# Designing a minibinder for the organiser of the chromosomal terminus macrodomain

A phenylalanine stands out from a helix of the target, with a tyrosine beside it and a histidine two turns along. The target is the Organiser of macrodomain of Terminus of chromosome from a Gammaproteobacteria bacterium, or possibly one domain of it.

Target sequence: MTIEKITMADQFYATQWLHVMLNKDDWLSSQIDQVVKARDEFKKICLANTPDRLNDFCKTWLSPTQWAELDKTITAARERRKSTAEQDEHHAGVNLTHRAKFILERLSKQYDCSISDVIEQHLVDRVNCDLPSN

Starting 92-residue minibinder: SQEELIKAVQKALKKLKRVIKGNPKKVARMMKLAKRLETESNKEKIKLINQIIFIAQQLVDKNADDEEVSQVLTLIYFLAREVKLEAKKDMQ

Modelled complex:
Amino acid sequence: MTIEKITMADQFYATQWLHVMLNKDDWLSSQIDQVVKARDEFKKICLANTPDRLNDFCKTWLSPTQWAELDKTITAARERRKSTAEQDEHHAGVNLTHRAKFILERLSKQYDCSISDVIEQHLVDRVNCDLPSN
Amino acid sequence: SQEELIKAVQKALKKLKRVIKGNPKKVARMMKLAKRLETESNKEKIKLINQIIFIAQQLVDKNADDEEVSQVLTLIYFLAREVKLEAKKDMQ
Repeated sequence: MTIEKITMADQFYATQWLHVMLNKDDWLSSQIDQVVKARDEFKKICLANTPDRLNDFCKTWLSPTQWAELDKTITAARERRKSTAEQDEHHAGVNLTHRAKFILERLSKQYDCSISDVIEQHLVDRVNCDLPSN
Repeated sequence: SQEELIKAVQKALKKLKRVIKGNPKKVARMMKLAKRLETESNKEKIKLINQIIFIAQQLVDKNADDEEVSQVLTLIYFLAREVKLEAKKDMQ
């Protein structure tokens, strides 16, 4: 399924993806003047972001292949929002030792958040930070 | 500058607090994390920023239909990423 355009509900995720990709060397263009120009335009868009400006930016700067990558990201985000909005929360059951459960409950109290939030917040560095050294 | 970006994140979080309906604990958590950015090492700032971004993503999932909230969360994300980039640059 292919999206036609970025909607208001998509703008956070599209901005997130674009910020990462535009800062990668040689992803957008081998011509540094074009990369600098695009980054400057994107920065201005982020300060007053609207879906129309994001769509115009993507039509100007992204190849069809790069658009397809964004499409996949937006599609995944839309599916995640659909699951959350349905609120048929499906708690994945896991078997934990008593000690593991106690640790999570203690951290939940310390951070004043759910056990699920504790797990997700503390794993974000591990998911996002398997970076090469230097 | 990194200090200016950190202040911008804090200002955007104050705006988020005024416009969002619900989730006061998550907003307060983000504000506490952003306050710590003022005094922590660059390596620790990256960890704090990742936590701020994660909470922002959770909030946008719940508030995608609220234009003002989504725009403020998007701004928070952009500014937080800029702090992360500056912190990484300052570690080199």

All structures and binding changes here are computed predictions rather than measurements. Each design makes replacements in the parent sequence, the best binder so far, which changes only where stated.

## Design 1

Does the Leu85→Val variant gain or lose affinity for the target?

Neither; predicted affinity is about the same. Leucine on binder helix 4 rests against target His19, which the shorter valine only grazes. Full contact here appears dispensable.

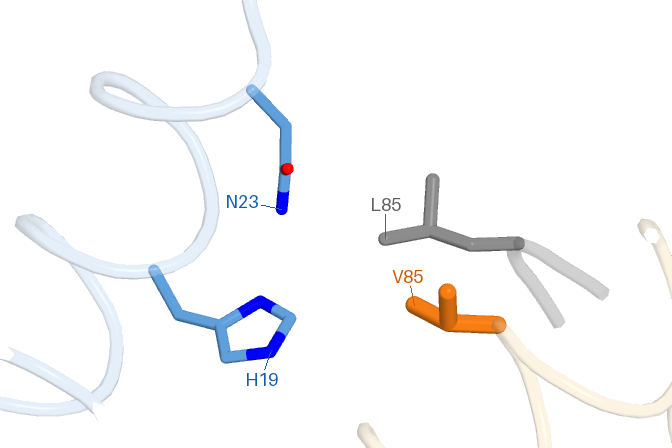
Leu85→Val near target His19 and Asn23, with the old side chain gray, the new one orange and target residues blue. Only one of the repeated predictions is pictured each time, with dashes for its possible hydrogen bonds; the description keeps to bonds found in a majority of the models.

## Design 2

Does Gln71→Lys improve recognition of the target?

Yes, predicted recognition improves, and this becomes the parent sequence. Glutamine on helix 4 hardly reaches target Gln11 and Asn49, whereas lysine lies against target Pro51 and forms a salt bridge with Asp52. That pairing probably outweighs the hydrogen bonds that binder Gln57 and Tyr77 lose to target Gln16.

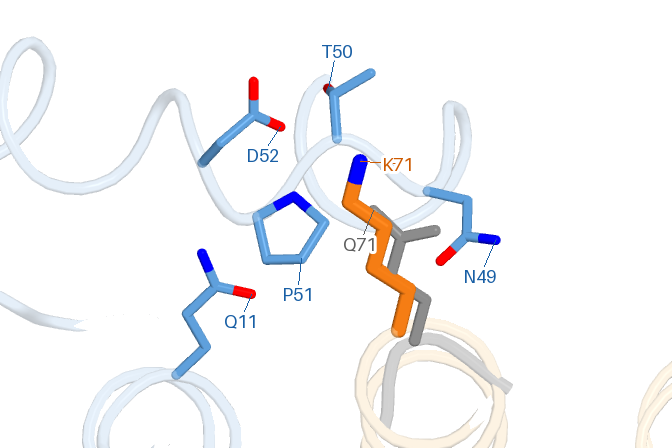
Gln71→Lys near target Gln11, Asn49, Pro51 and Asp52.

## Design 3

Does Lys71→Arg with Phe78→Met bind more tightly or more loosely than the parent sequence?

Far more loosely, by prediction, with no reliable placement. Arginine keeps the positive charge, but methionine removes a ring nestled among target His19, Phe42, Lys43, Cys46 and Leu47. The lost ring is the likelier cause, though neither replacement is tested alone.

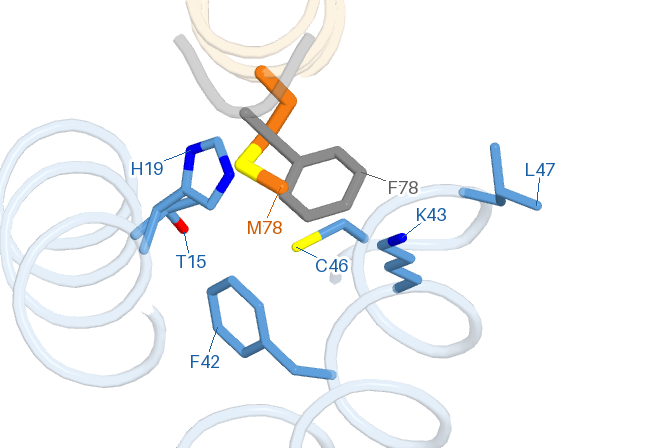
Phe78→Met among target His19, Phe42, Lys43, Cys46 and Leu47.

## Design 4

Does Lys25→Met gain or lose affinity?

Neither, in the prediction. Helix 2 gives up a salt bridge to target Asp112, and methionine merely brushes target Cys113. A new hydrogen bond from binder Gln58 to target Glu120 may compensate.

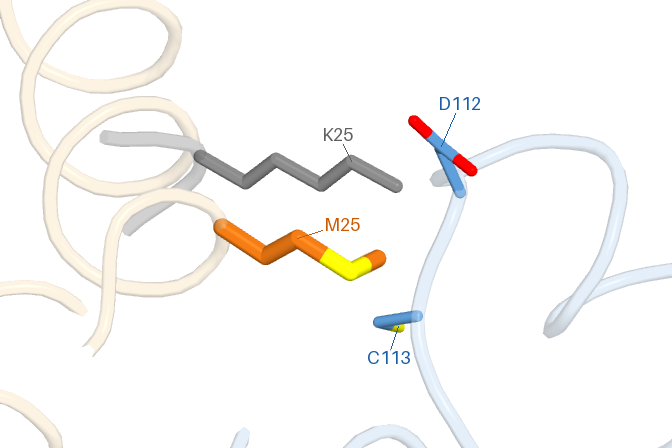
Lys25→Met near target Asp112 and Cys113.

## Design 5

Do Tyr77→Arg and Leu85→Phe improve recognition?

No, predicted recognition worsens greatly, and the binder's position becomes uncertain. The tyrosine lies against target Phe12, Thr15 and Gln16, and the leucine against His19. Burying a charge or adding a rigid ring could each disrupt this face of helix 4.

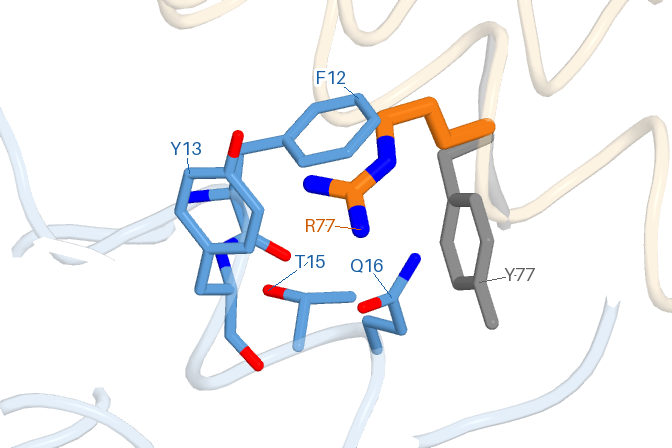
Tyr77→Arg, laid onto the parent's pose, near target Phe12, Thr15 and Gln16.

## Design 6

With Phe54→Ala, Thr74→Ser and Leu75→Arg, is binding tighter or looser?

Much looser, as modelled, with no dependable complex. In the parent sequence, these residues respectively meet target Glu120, Gln121 and Val124; Phe12 and Thr15; and Asn49. Trimming side chains while adding charge plausibly spoils the fit, but the effects cannot be separated.

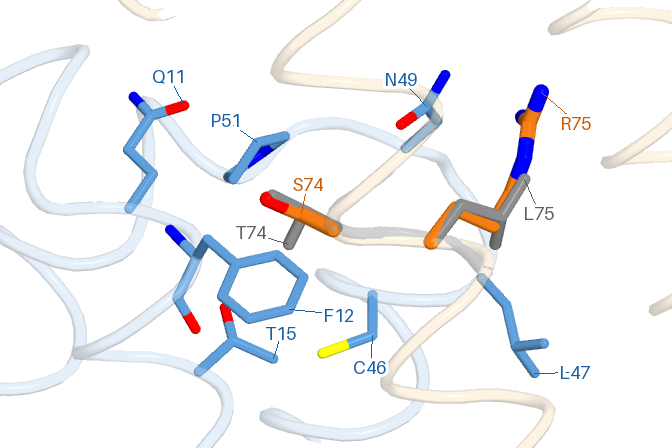
Thr74→Ser and Leu75→Arg, laid onto the parent's pose, near target Phe12, Thr15 and Asn49.

## Design 7

Does the Lys25→Met, Lys71→Val variant gain or lose affinity?

It loses predicted affinity. Valine touches target Asn49 and Pro51 but cannot pair with Asp52. The bridge to target Asp112 also goes, yet Lys25→Met alone is neutral, which points to binder position 71.

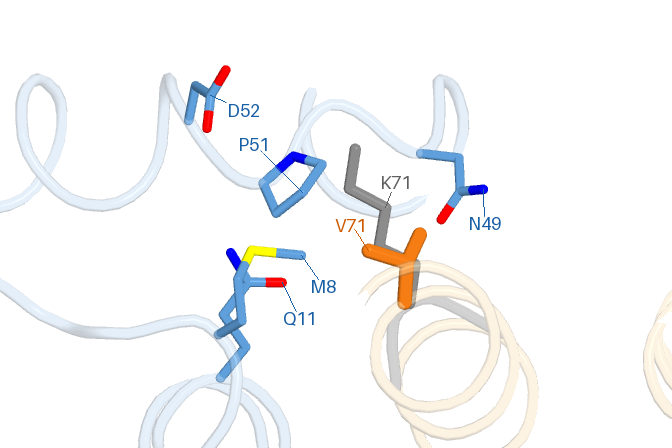
Lys71→Val near target Asn49, Pro51 and Asp52.

## Design 8

Does Asn50→Tyr confer better recognition?

No; predicted recognition is essentially unaffected. This helix 3 position trades a glancing contact with target Asp125 for another with Asn134, so the ring seems to find little to grip.

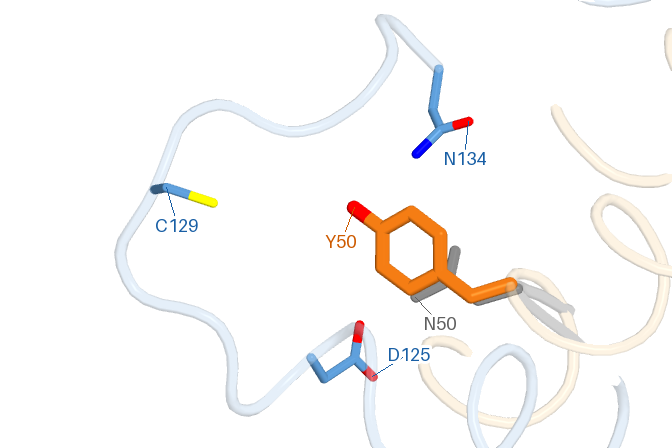
Asn50→Tyr near target Asp125, Cys129 and Asn134.

## Design 9

Do Glu82→Ala and Leu85→Phe tighten or loosen binding?

Predicted binding loosens sharply, leaving no trustworthy arrangement. Both original residues engage target His19, glutamate by a hydrogen bond that alanine cannot make. Leu85→Phe now appears in two large losses, though never alone.

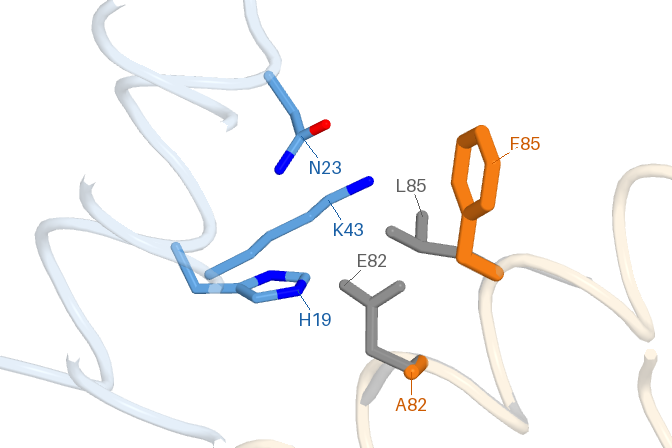
Glu82→Ala and Leu85→Phe, laid onto the parent's pose, near target His19, Asn23 and Lys43.

## Design 10

Is recognition improved by Lys26→Arg and Arg29→Pro?

No; computed recognition holds level. On helix 2, the new arginine contacts target Cys113 and hydrogen-bonds to Gln121, while proline keeps the contact with target Tyr111. Proline's tendency to strain helices may cancel any gain.

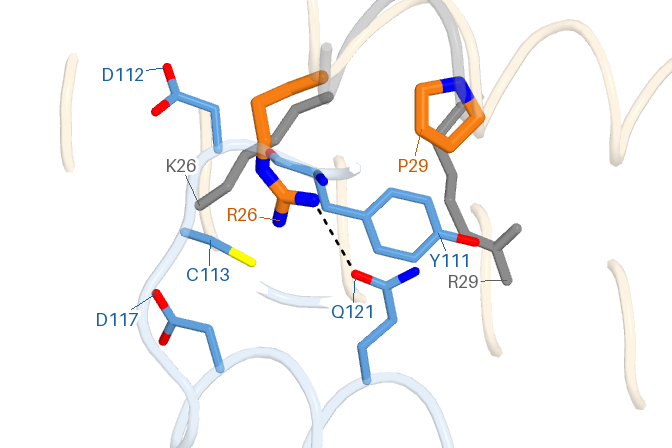
Lys26→Arg and Arg29→Pro near target Tyr111, Cys113 and Gln121.

## Design 11

Does Leu73→Asn bind more tightly or more loosely than the parent sequence?

Far more loosely, in a prediction that cannot place the binder with confidence. Leucine on helix 4 offers a nonpolar surface to target Phe12. Polar asparagine probably suits that ring poorly and may also destabilize the binder's helix.

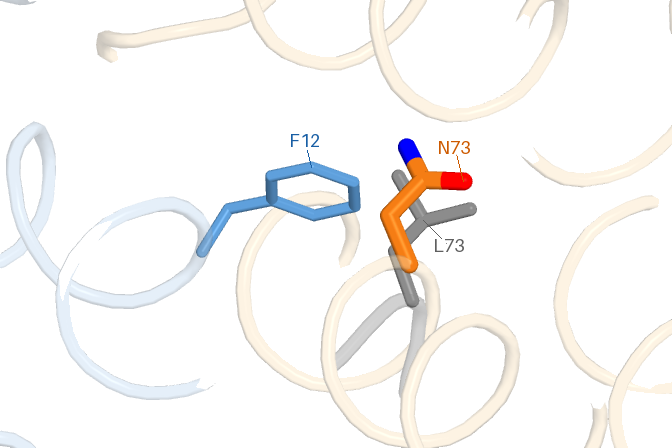
Leu73→Asn beside target Phe12.

## Design 12

Is affinity gained or lost with Lys25→His, Gln57→Trp and Glu67→Leu?

Predicted affinity falls. Histidine drops the bridge to target Asp112, tryptophan on helix 3 keeps target Phe12 but loses Tyr13, and leucine still meets target Met8. Binder Leu73 also leaves target Phe12, suggesting crowding by tryptophan that new contacts with target Leu47 and Asn49 fail to offset.

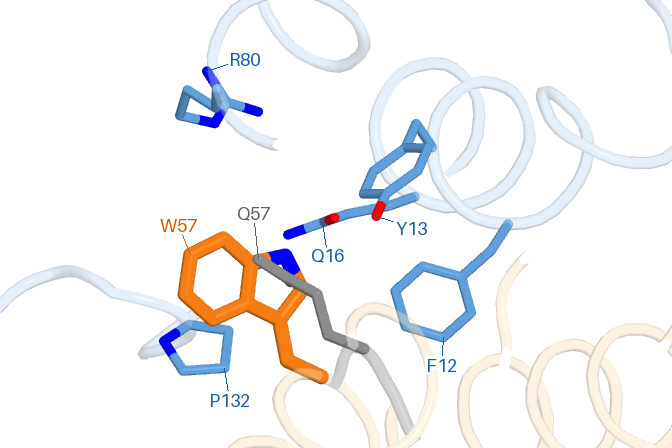
Gln57→Trp near target Phe12, Tyr13 and Gln16.

## Design 13

Does Ala8→Phe improve recognition?

No; modelled recognition barely moves. Neither side chain on helix 1 makes lasting contact with the target. A salt bridge appears between binder Asp61 and target Arg81, without evident benefit.

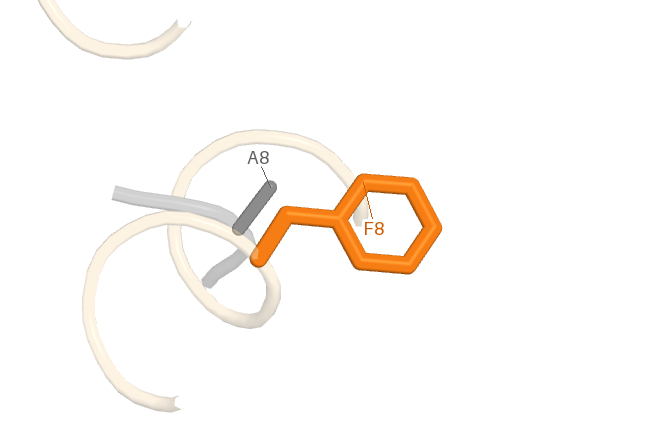
Ala8→Phe, with no target residue close enough to draw.

## Design 14

Do Ser70→Asn and Ala80→Leu make binding tighter or looser?

Tighter, by prediction, and both join the parent sequence. Asparagine settles against target Met8, which serine only skims, although binder Val60 loses target Tyr13. Leucine makes no steady target contact but might improve the binder's internal packing. Either helix 4 replacement could be responsible.

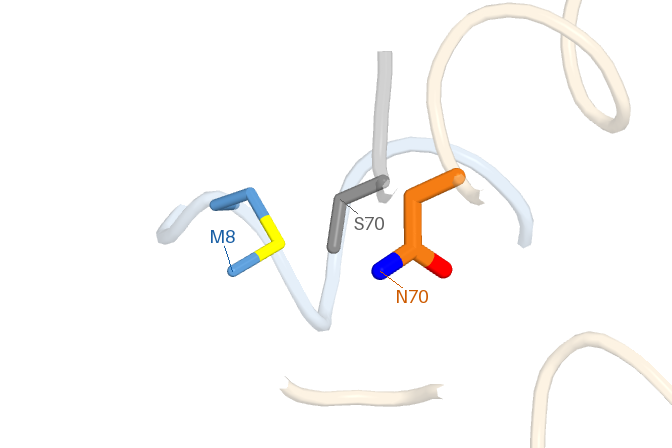
Ser70→Asn beside target Met8.

## Design 15

Does the Asp61→Asn, Asp65→Trp, Asp66→Asn variant gain or lose affinity?

It loses computed affinity. On helix 3, binder Asn61 keeps the hydrogen bond to target Tyr13 but forfeits the salt bridge to target Arg81. Both loop positions still only graze target Met8, so lost negative charge is a reasonable explanation.

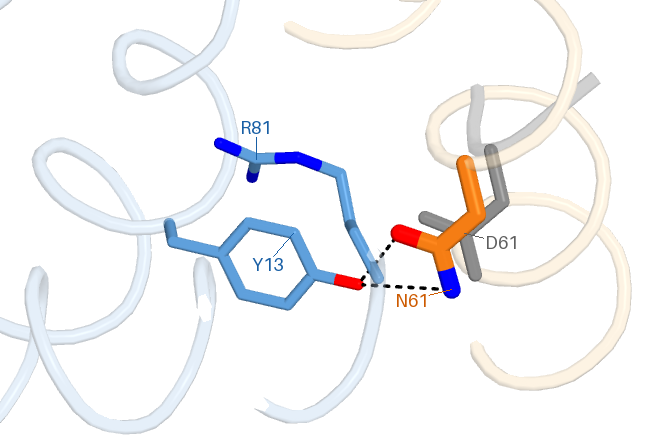
Asp61→Asn near target Tyr13 and Arg81.

## Design 16

Do Lys11→Glu, Val60→Thr and Lys71→Gln confer better recognition?

No, predicted recognition worsens. Binder position 11 makes no steady target contact, and threonine adds contact with target Tyr13 and a hydrogen bond to target Arg81. Glutamine, however, surrenders target Pro51 and Asp52, reversing design 2 and probably driving the loss.

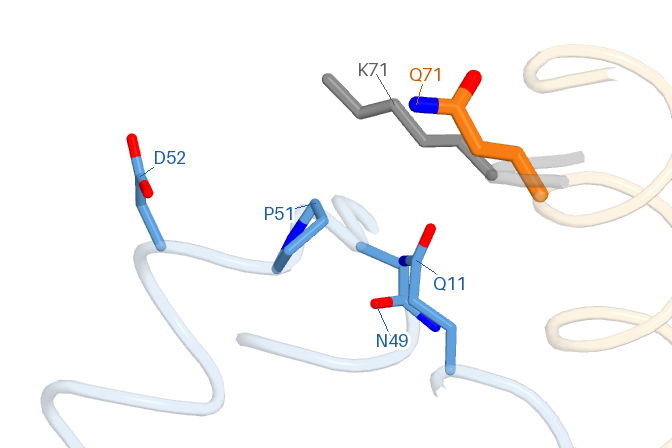
Lys71→Gln near target Asn49, Pro51 and Asp52.

## Design 17

Does the binder's Arg81→Leu replacement tighten or loosen binding?

Modelled binding becomes far looser. Leucine on helix 4 still meets target His19, but binder Leu85 loses that histidine, and binder Tyr77 leaves target Thr15 while gaining a hydrogen bond to Gln16. The helix may sit differently, though these shifts hardly explain so large a loss.

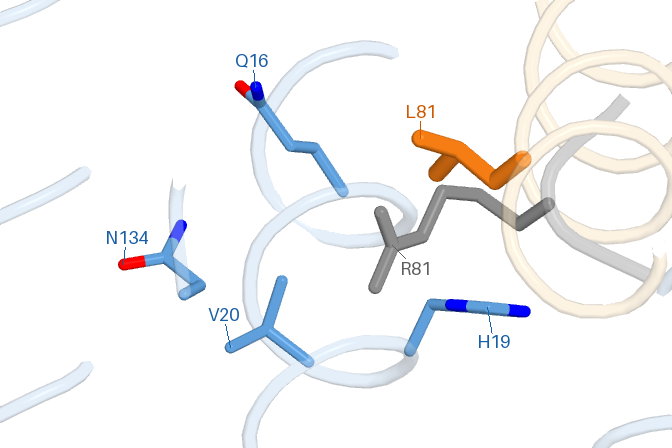
Arg81→Leu near target Gln16, His19 and Val20.

## Design 18

Is affinity gained or lost with Lys25→Gly and Asp66→Gln?

Predicted affinity drops steeply, and no convincing complex emerges. The contacts do not explain it: binder Lys25 now has no steady partner, and Asp66 scarcely reaches target Met8. Glycine may weaken helix 2, or the loop may need its aspartate.

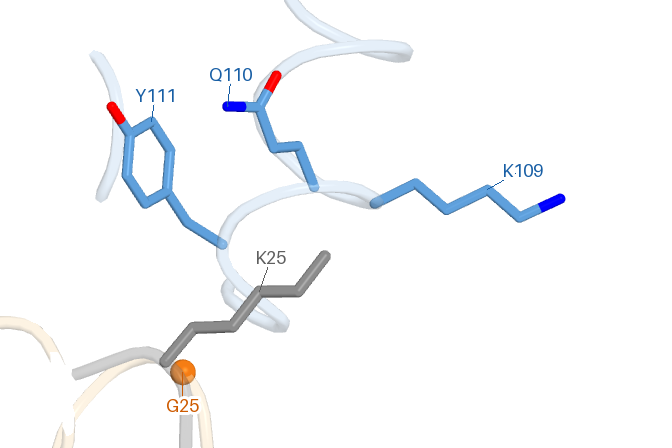
Lys25→Gly, laid onto the parent's pose, near target Lys109, Gln110 and Tyr111.

## Design 19

Do Ala8→Gln, Tyr77→Gly and Arg81→Leu improve recognition?

Yes, predicted recognition improves greatly, and all three are kept. The backbone of binder Gly77 hydrogen-bonds to target Gln16, leucine meets target Gln16 and His19, and glutamine brushes target Leu47. Binder Arg29, Gln51 and Thr74 gain target Tyr111, Gln121 and Pro51 respectively, while binder Asn70 and Leu73 lose target Met8 and Phe12.

Because Arg81→Leu alone fares so poorly, its companions matter. Removing the bulky tyrosine may let helix 4 settle closer, where leucine fits, but no replacement can take sole credit.

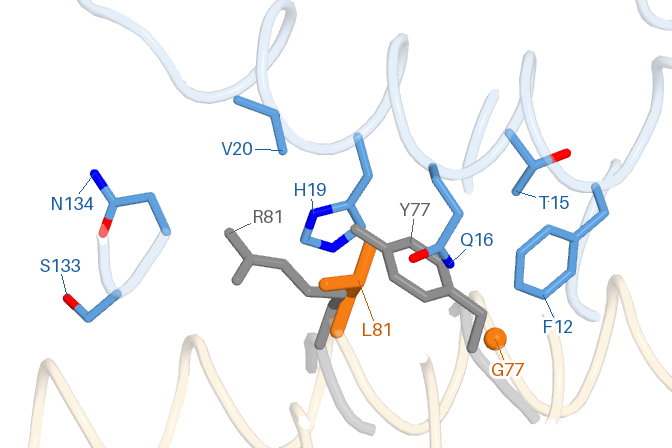
Tyr77→Gly and Arg81→Leu near target Phe12, Thr15, Gln16 and His19.

## What the target wants

Design 19 is the best overall, with far better predicted binding than the start. It carries Ala8→Gln, Ser70→Asn, Gln71→Lys, Tyr77→Gly, Ala80→Leu and Arg81→Leu.

Final sequence: SQEELIKQVQKALKKLKRVIKGNPKKVARMMKLAKRLETESNKEKIKLINQIIFIAQQLVDKNADDEEVNKVLTLIGFLLLEVKLEAKKDMQ

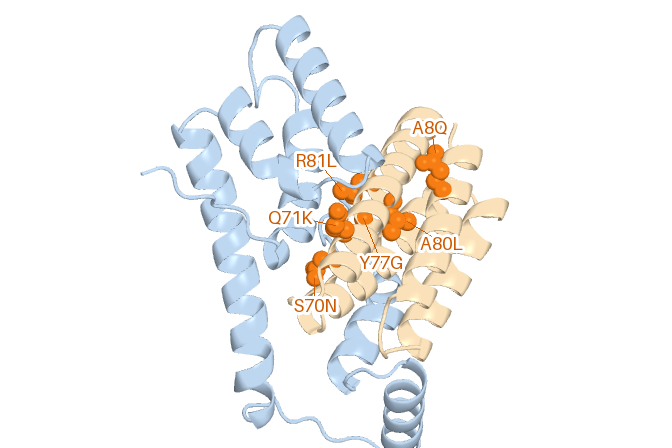
The final complex, with the target pale blue, the binder pale orange and side chains that differ from the start as orange spheres.

The predictions favor an interface carried by binder helices 3 and 4. On helix 3, Ala56, Gln57 and Val60 cover target Phe12, and an acidic Asp61 engages target Tyr13 and Arg81. Binder Phe54 lies against target Glu120 and Gln121, and binder Gln58 hydrogen-bonds to target Asp117.

On helix 4, they favor lysine at 71 near target Pro51 and Asp52, although its salt bridge is not evident in the final complex. They also favor Thr74 against target Phe12 and Thr15, and an aromatic Phe78 beside target Phe42, Cys46 and Leu47. Target His19 suits a hydrogen-bonding glutamate at binder position 82 and leucine or valine at 85. Leucine at 81 is favored only in the design that also has Gly77 and Gln8.

The predictions argue against polar asparagine at binder position 73 and an uncharged residue at 71. Less certainly, since they come in combinations, they disfavor tryptophan at 57, arginine at 77, phenylalanine at 85 and removing the acids at 61, 66 or 82.